A binding site spread across β-strands and their neighboring loops poses a mixed chemical problem, because backbone groups, apolar patches and charged side chains lie close together, and a partner must accommodate them all at once. Here the site belonged to a thioesterase family protein from Gemmatimonadetes, and the partner was a nanobody. Every structure and outcome described was a computed prediction, not a laboratory measurement.

Target sequence: MAHEFTYTRRVEFADTDAAGVAHFASFFRFMEEAEHAFYRSLGSSAYRIEEDRVEGMPRVSVSCDYLSPVRYDDELAVHIVVREKTAKAIGYEVRFDRLGGAEPVTVARGAMKVVHVTRGHGVRDWTVTELPAALLERIEVAPEPDPGPRHGGAA

Starting nanobody: QVQLQESGGGLVQPGGSLRLSCAASGFTISNFLLSWVRQAPGEGREWVSVIAGDSGFTHYVDSVKGRFTIARDNVKNTLYLLMDSLKSDDTAVYYCAKHRISFSSSRRYHWGQGTQVTVSS

With residues numbered sequentially along each chain, the nanobody's CDR1 and CDR2 loops met the target's strand from Glu4 to Thr8 and the surface around Leu99, while CDR3 ran past target Arg95. Each mutant was made from, and compared with, the best design so far, called the parent.

The p.Ser55Gln and p.Ser105Val mutations together were predicted to hurt binding. Binder Ser55 had hydrogen-bonded to target Thr8, whereas binder Ser105 had no lasting contact. Glutamine may have been too long to preserve that bond, but the mutant could not be placed reliably, and either mutation could have been responsible.

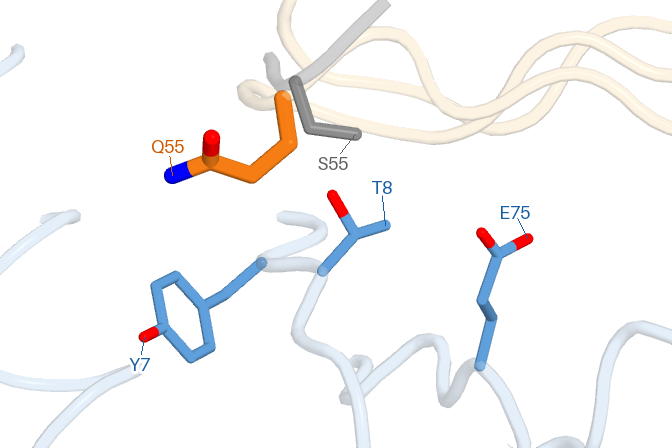
The p.Ser55Gln mutation beside target Tyr7, Thr8 and Glu75, with the old side chain gray, the new one orange and target residues blue. The close-ups each come from a single predicted structure, whose polar contacts are dashed; a bond that most other predictions lack is treated as absent in the text.

The modelled interaction of the p.Ser102Gly mutant kept about the strength of the parent's. Binder Ser102 had bonded to target Arg95 through its backbone, which glycine could in principle do as well. The mutant's binding geometry was uncertain, however, and the parent was retained.

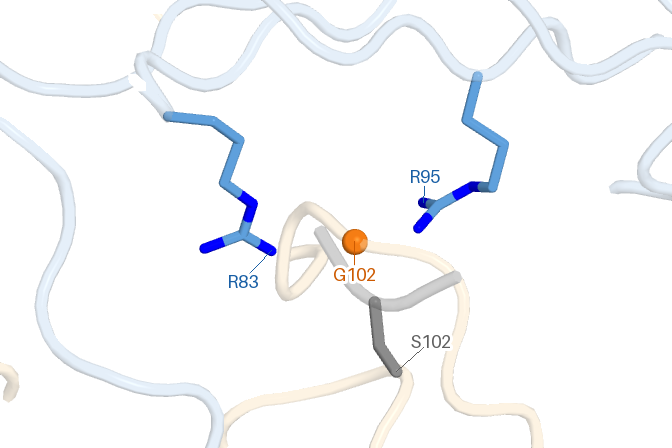
The p.Ser102Gly mutation with target Arg83 and Arg95.

The mutant combining p.Ala52Asn and p.Ser102Tyr was predicted to be a weaker binder than the parent. Binder Ala52 had rested against target Thr8, and binder Ser102 had bonded to target Arg95. Both replacements added bulk, so crowding was plausible, though no dependable structure emerged to show it.

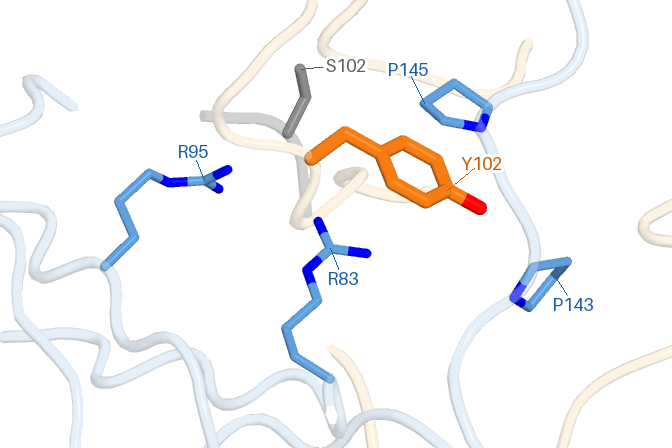
The p.Ser102Tyr mutation with target Arg83, Arg95, Pro143 and Pro145.

In the prediction, p.Leu33Glu seemed to hurt binding. Binder Leu33, in CDR1, had lain against target Thr6, Ala77, His79 and Leu99, and the mutant had no well-defined placement. A carboxylate on this largely apolar patch would probably have lost its surrounding water with little compensation.

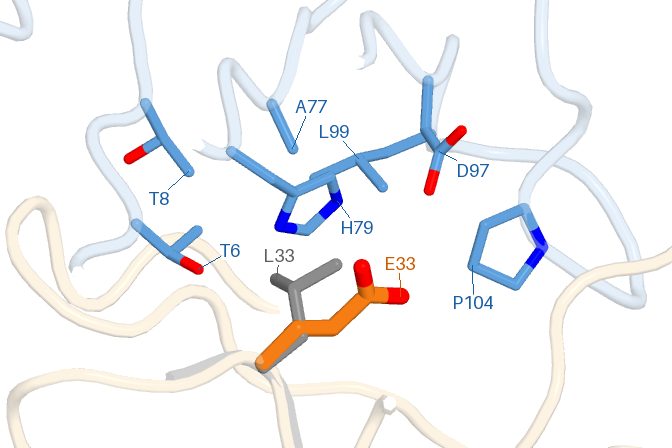
The p.Leu33Glu mutant laid onto the parent's pose, among target residues including Thr6, Ala77, His79 and Leu99.

With p.His59Leu, the computed interaction lost strength against the parent. Binder His59, in CDR2, had touched the target loop at Gly100 and Gly101 and hydrogen-bonded to the backbone of the former. A leucine side chain could offer no such bond, a likely reason for the loss, although its own position remained unresolved.

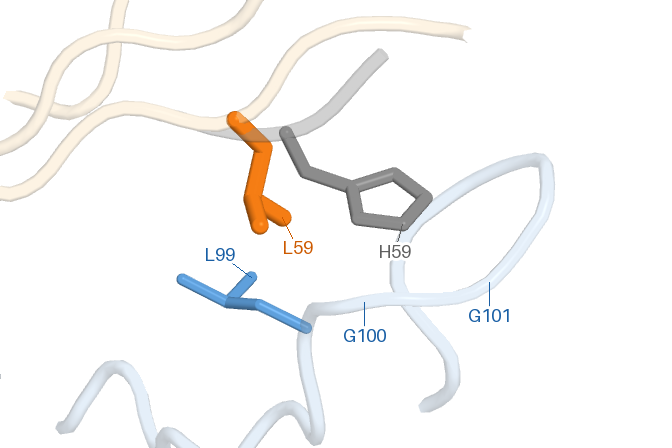
The p.His59Leu mutation beside target Leu99, Gly100 and Gly101.

The mutant carrying p.Asp54Ala and p.Phe103Arg was little different from the parent in predicted binding. Binder Ala54 gave up the aspartate's hydrogen bonds to target Thr8. In CDR3, Arg103 exchanged packing against target Val81, Glu93, Val94 and Arg95 for a salt bridge with Glu93. The nanobody shifted, and its Ser102 lost the bond to target Arg95. Gains and losses may have cancelled, and neither mutation was kept.

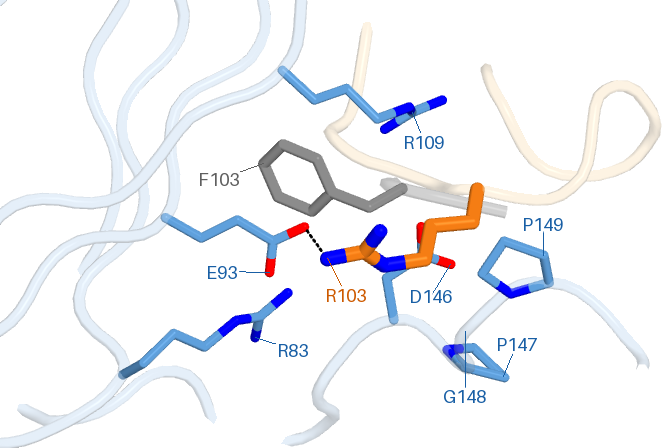
The p.Phe103Arg mutation with target residues including Arg83, Glu93 and Arg109.

Together, p.Ile101Gly and p.Phe103Tyr were predicted to help binding greatly. Binder Ile101 had leaned on target Glu4, His79 and Val81; the glycine instead made backbone hydrogen bonds to target Glu4 and Arg95. Binder Tyr103 still lay along target Glu93 to Arg95 but reached Arg109 in place of Val81. As the nanobody shifted, its Phe32 met target Phe5 and its framework Trp47 hydrogen-bonded to target Glu103. Removing a branched side chain may have let CDR3 settle against the strands, although neither mutation was tested alone. This mutant became the parent.

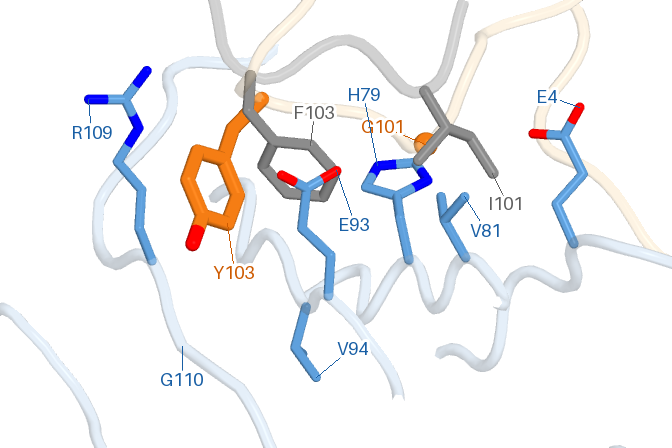
The p.Ile101Gly and p.Phe103Tyr mutations with target residues including Glu4, His79, Val81, Glu93 and Arg109.

The interaction modelled for p.His59Leu with p.Arg108Trp lost strength against this new parent. Binder Leu59 touched target Leu99 and Gly100 but lacked histidine's hydrogen bonds to the loop. Binder Arg108, in CDR3, had formed a salt bridge with target Asp97 and a hydrogen bond to Thr106, despite the like charge of target Arg95 nearby; tryptophan merely grazed target Asp146. The nanobody moved, parting its Phe32 from target Phe5. Lost polar contacts at either position could have explained the decline.

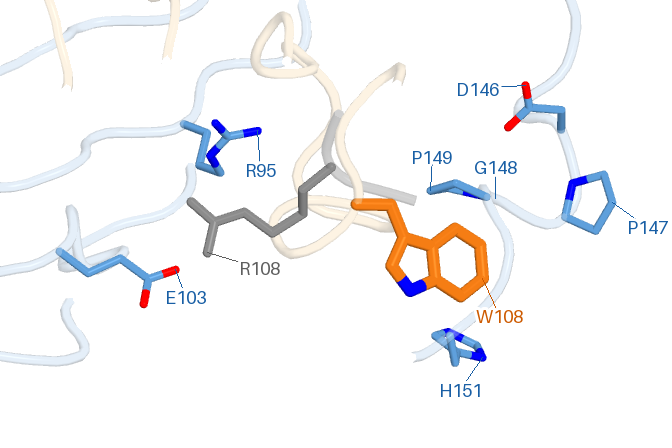
The p.Arg108Trp mutation with target residues including Arg95, Glu103 and Asp146.

The mutant with p.Arg100Glu and p.Ser102Arg was expected to bind more weakly than the parent. Binder Glu100 retained the backbone bond to target Arg95 but brought negative charge near target Glu4. Binder Arg102 traded its own bond to Arg95 for contacts with target Val81, Pro143 and Pro145, and approached the positive target Arg83. Repulsion may have outweighed these additions and the new bonds from binder Ser104 to target Glu93.

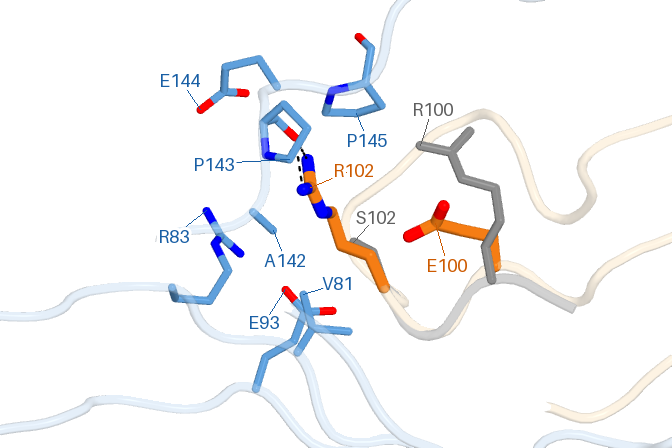
The p.Arg100Glu and p.Ser102Arg mutations with target residues including Val81, Arg83, Pro143 and Pro145.

The pairing of p.Ser55Thr and p.Ser102Gly seemed to help binding in the model. Binder Thr55 preserved the hydrogen bond to target Thr8, and binder Gly102 the backbone bond to target Arg95. Elsewhere, binder Asp54 lost contact with target Tyr7, as did binder Gly101 and Tyr103 with target Arg95, so the contacts did not explain the gain. The glycine alone had been neutral, but in a different parent, which left the credit unassigned. Both mutations were carried forward.

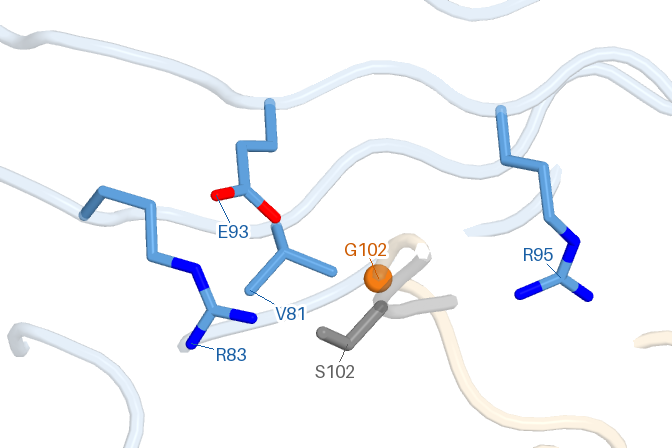
The p.Ser102Gly mutation with target Val81, Arg83, Glu93 and Arg95.

With p.Thr55Ser and p.Arg108Asp, the predicted interaction lost a great deal of strength. The restored binder Ser55 still bonded to target Thr8, but binder Asp108 lost the salt bridge to target Asp97 and found no steady partner. The nanobody shifted, separating its Trp47, Tyr103 and Arg107 from target Ala102, Gly110 and Pro145, respectively. Charge reversal near Asp97 was the likelier cause, though it was not isolated.

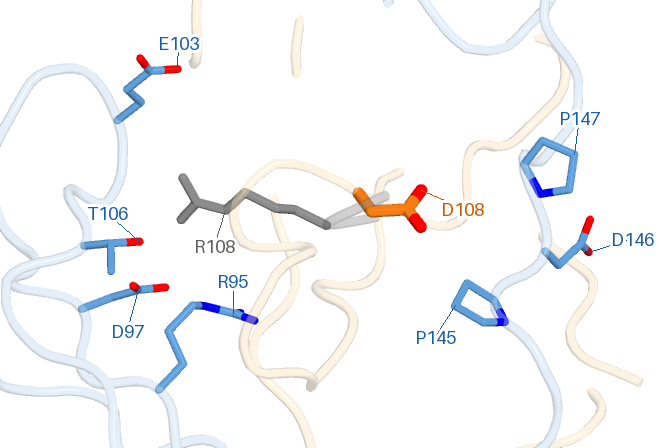
The p.Arg108Asp mutation with target residues including Arg95, Asp97 and Thr106.

The p.Ala52Phe mutant was computed to be a far weaker binder than the parent. The methyl group of binder Ala52 had fitted against target Thr8, and no credible arrangement was found with a phenyl ring added. Like the earlier mutant containing asparagine here, this suggested that there was little spare room.

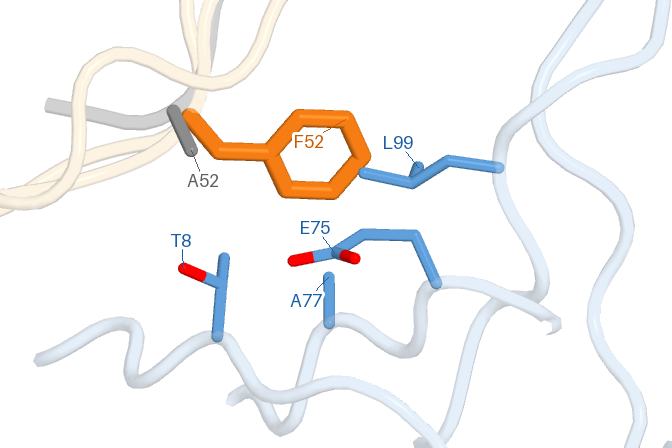
The p.Ala52Phe mutant laid onto the parent's pose, with target Thr8, Glu75, Ala77 and Leu99.

The p.Thr55Asp mutation was predicted to hurt binding severely. Binder Thr55 had hydrogen-bonded to target Thr8, and the mutant's placement was unreliable. Serine and threonine had each supported that bond, whereas mutants containing glutamine or aspartate fared worse, pointing to a preference for a short hydroxyl side chain. Aspartate may also have been repelled by target Glu75.

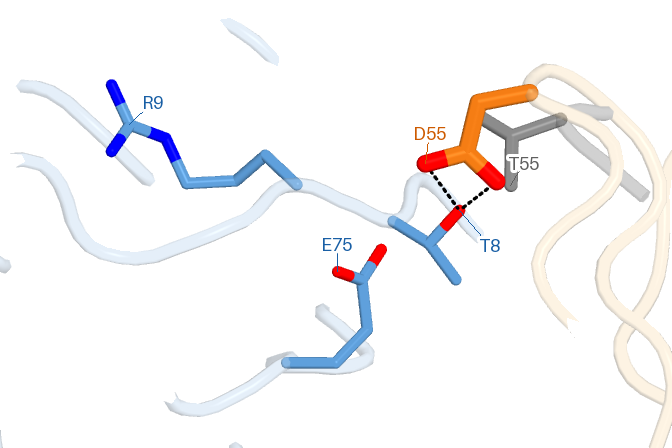
The p.Thr55Asp mutation beside target Thr8, Arg9 and Glu75.

The modelled interaction of the p.Phe32Tyr mutant lost strength against the parent. Binder Phe32, in CDR1, had covered target Glu4 and Phe5. Tyrosine stayed against Glu4 and hydrogen-bonded to its backbone, but no longer touched Phe5. The added bond apparently did not repay the lost aromatic contact.

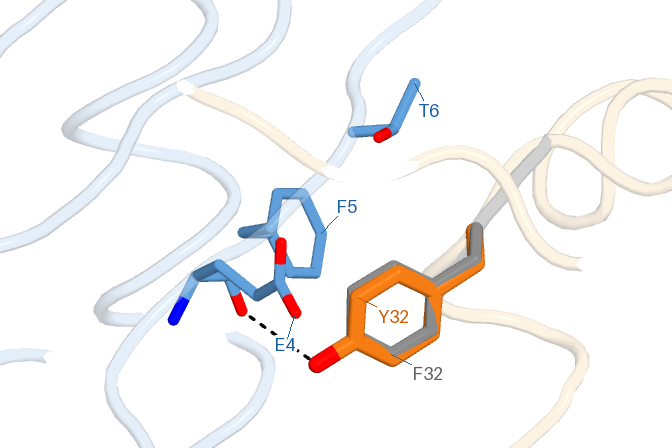
The p.Phe32Tyr mutation beside target Glu4, Phe5 and Thr6.

The p.Asn31Phe mutant was about equal to the parent in predicted binding. Binder residue 31 kept its contact with target Phe5 and its backbone pairing with target Thr6, which may explain the tolerance. The ring also reached target Ser41, while binder Arg107 lost a bond to the backbone of target Asp146. The parent stood.

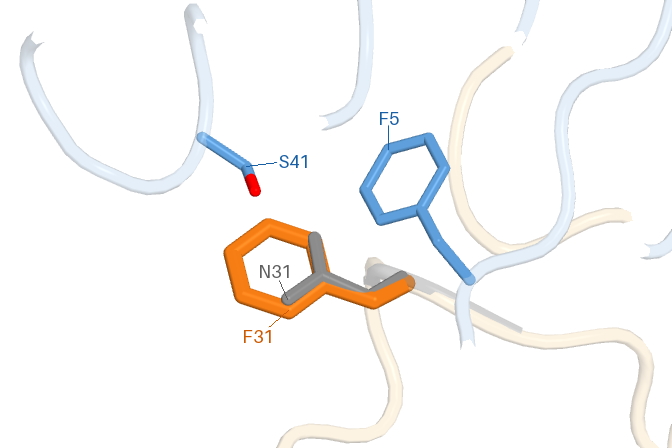
The p.Asn31Phe mutation with target Phe5 and Ser41.

In the prediction, p.His59Asn seemed to help binding. Binder His59 had hydrogen-bonded to the backbone of target Gly100 and Gly101; asparagine bonded to that of target Leu99 and Gly100 while still touching Gly101. Its compact amide probably matched the loop better, preserving the polar character that leucine had lacked. The mutation was kept.

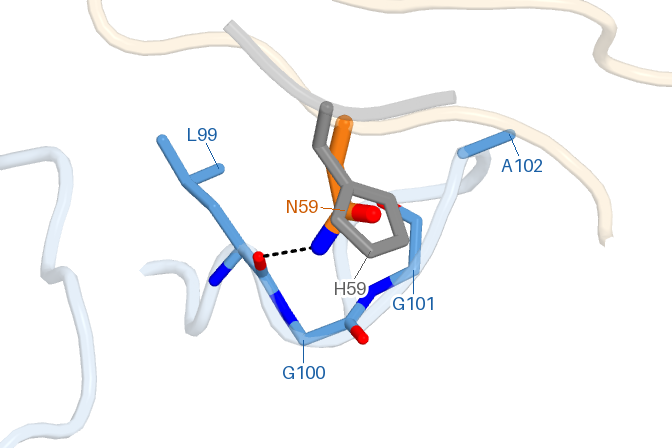
The p.His59Asn mutation beside target Leu99, Gly100, Gly101 and Ala102.

This mutant was the best overall and was predicted to bind far better than the starting nanobody. It carried p.Ser55Thr, p.His59Asn, p.Ile101Gly, p.Ser102Gly and p.Phe103Tyr.

Final nanobody: QVQLQESGGGLVQPGGSLRLSCAASGFTISNFLLSWVRQAPGEGREWVSVIAGDTGFTNYVDSVKGRFTIARDNVKNTLYLLMDSLKSDDTAVYYCAKHRGGYSSSRRYHWGQGTQVTVSS

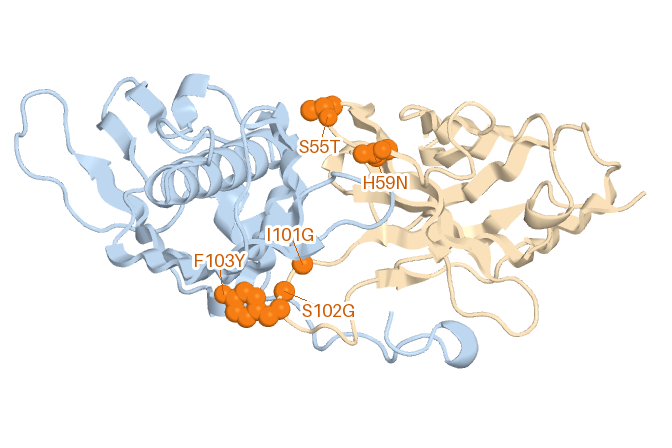
The whole final complex, with the target pale blue, the nanobody pale orange and the side chains that differ from the start as orange spheres.

Taken together, the predictions favored a binder with apolar side chains in CDR1: Phe32 against target Glu4 and Phe5, and Leu33 against target His79 and Leu99. Binder position 31, paired through its backbone, accepted either asparagine or phenylalanine. In CDR2 they favored a small Ala52 and a hydroxyl at 55, gathered with Asp54 around target Thr8, and a compact polar residue at 59 to bond with the backbone of the target loop.

In CDR3, they favored glycines at 101 and 102, offering backbone hydrogen bonds to target Glu4 and Arg95, and tyrosine at 103 against target Glu93 and Arg109, although each of these entered as part of a pair. They also favored keeping binder Arg108 opposite target Asp97. The changes to avoid, by the same predictions, were bulk at binder position 52, a carboxylate at 33 or 55, tyrosine at 32, leucine at 59 and, on the evidence of paired mutations, like charges facing target Glu4, Arg83 or Asp97.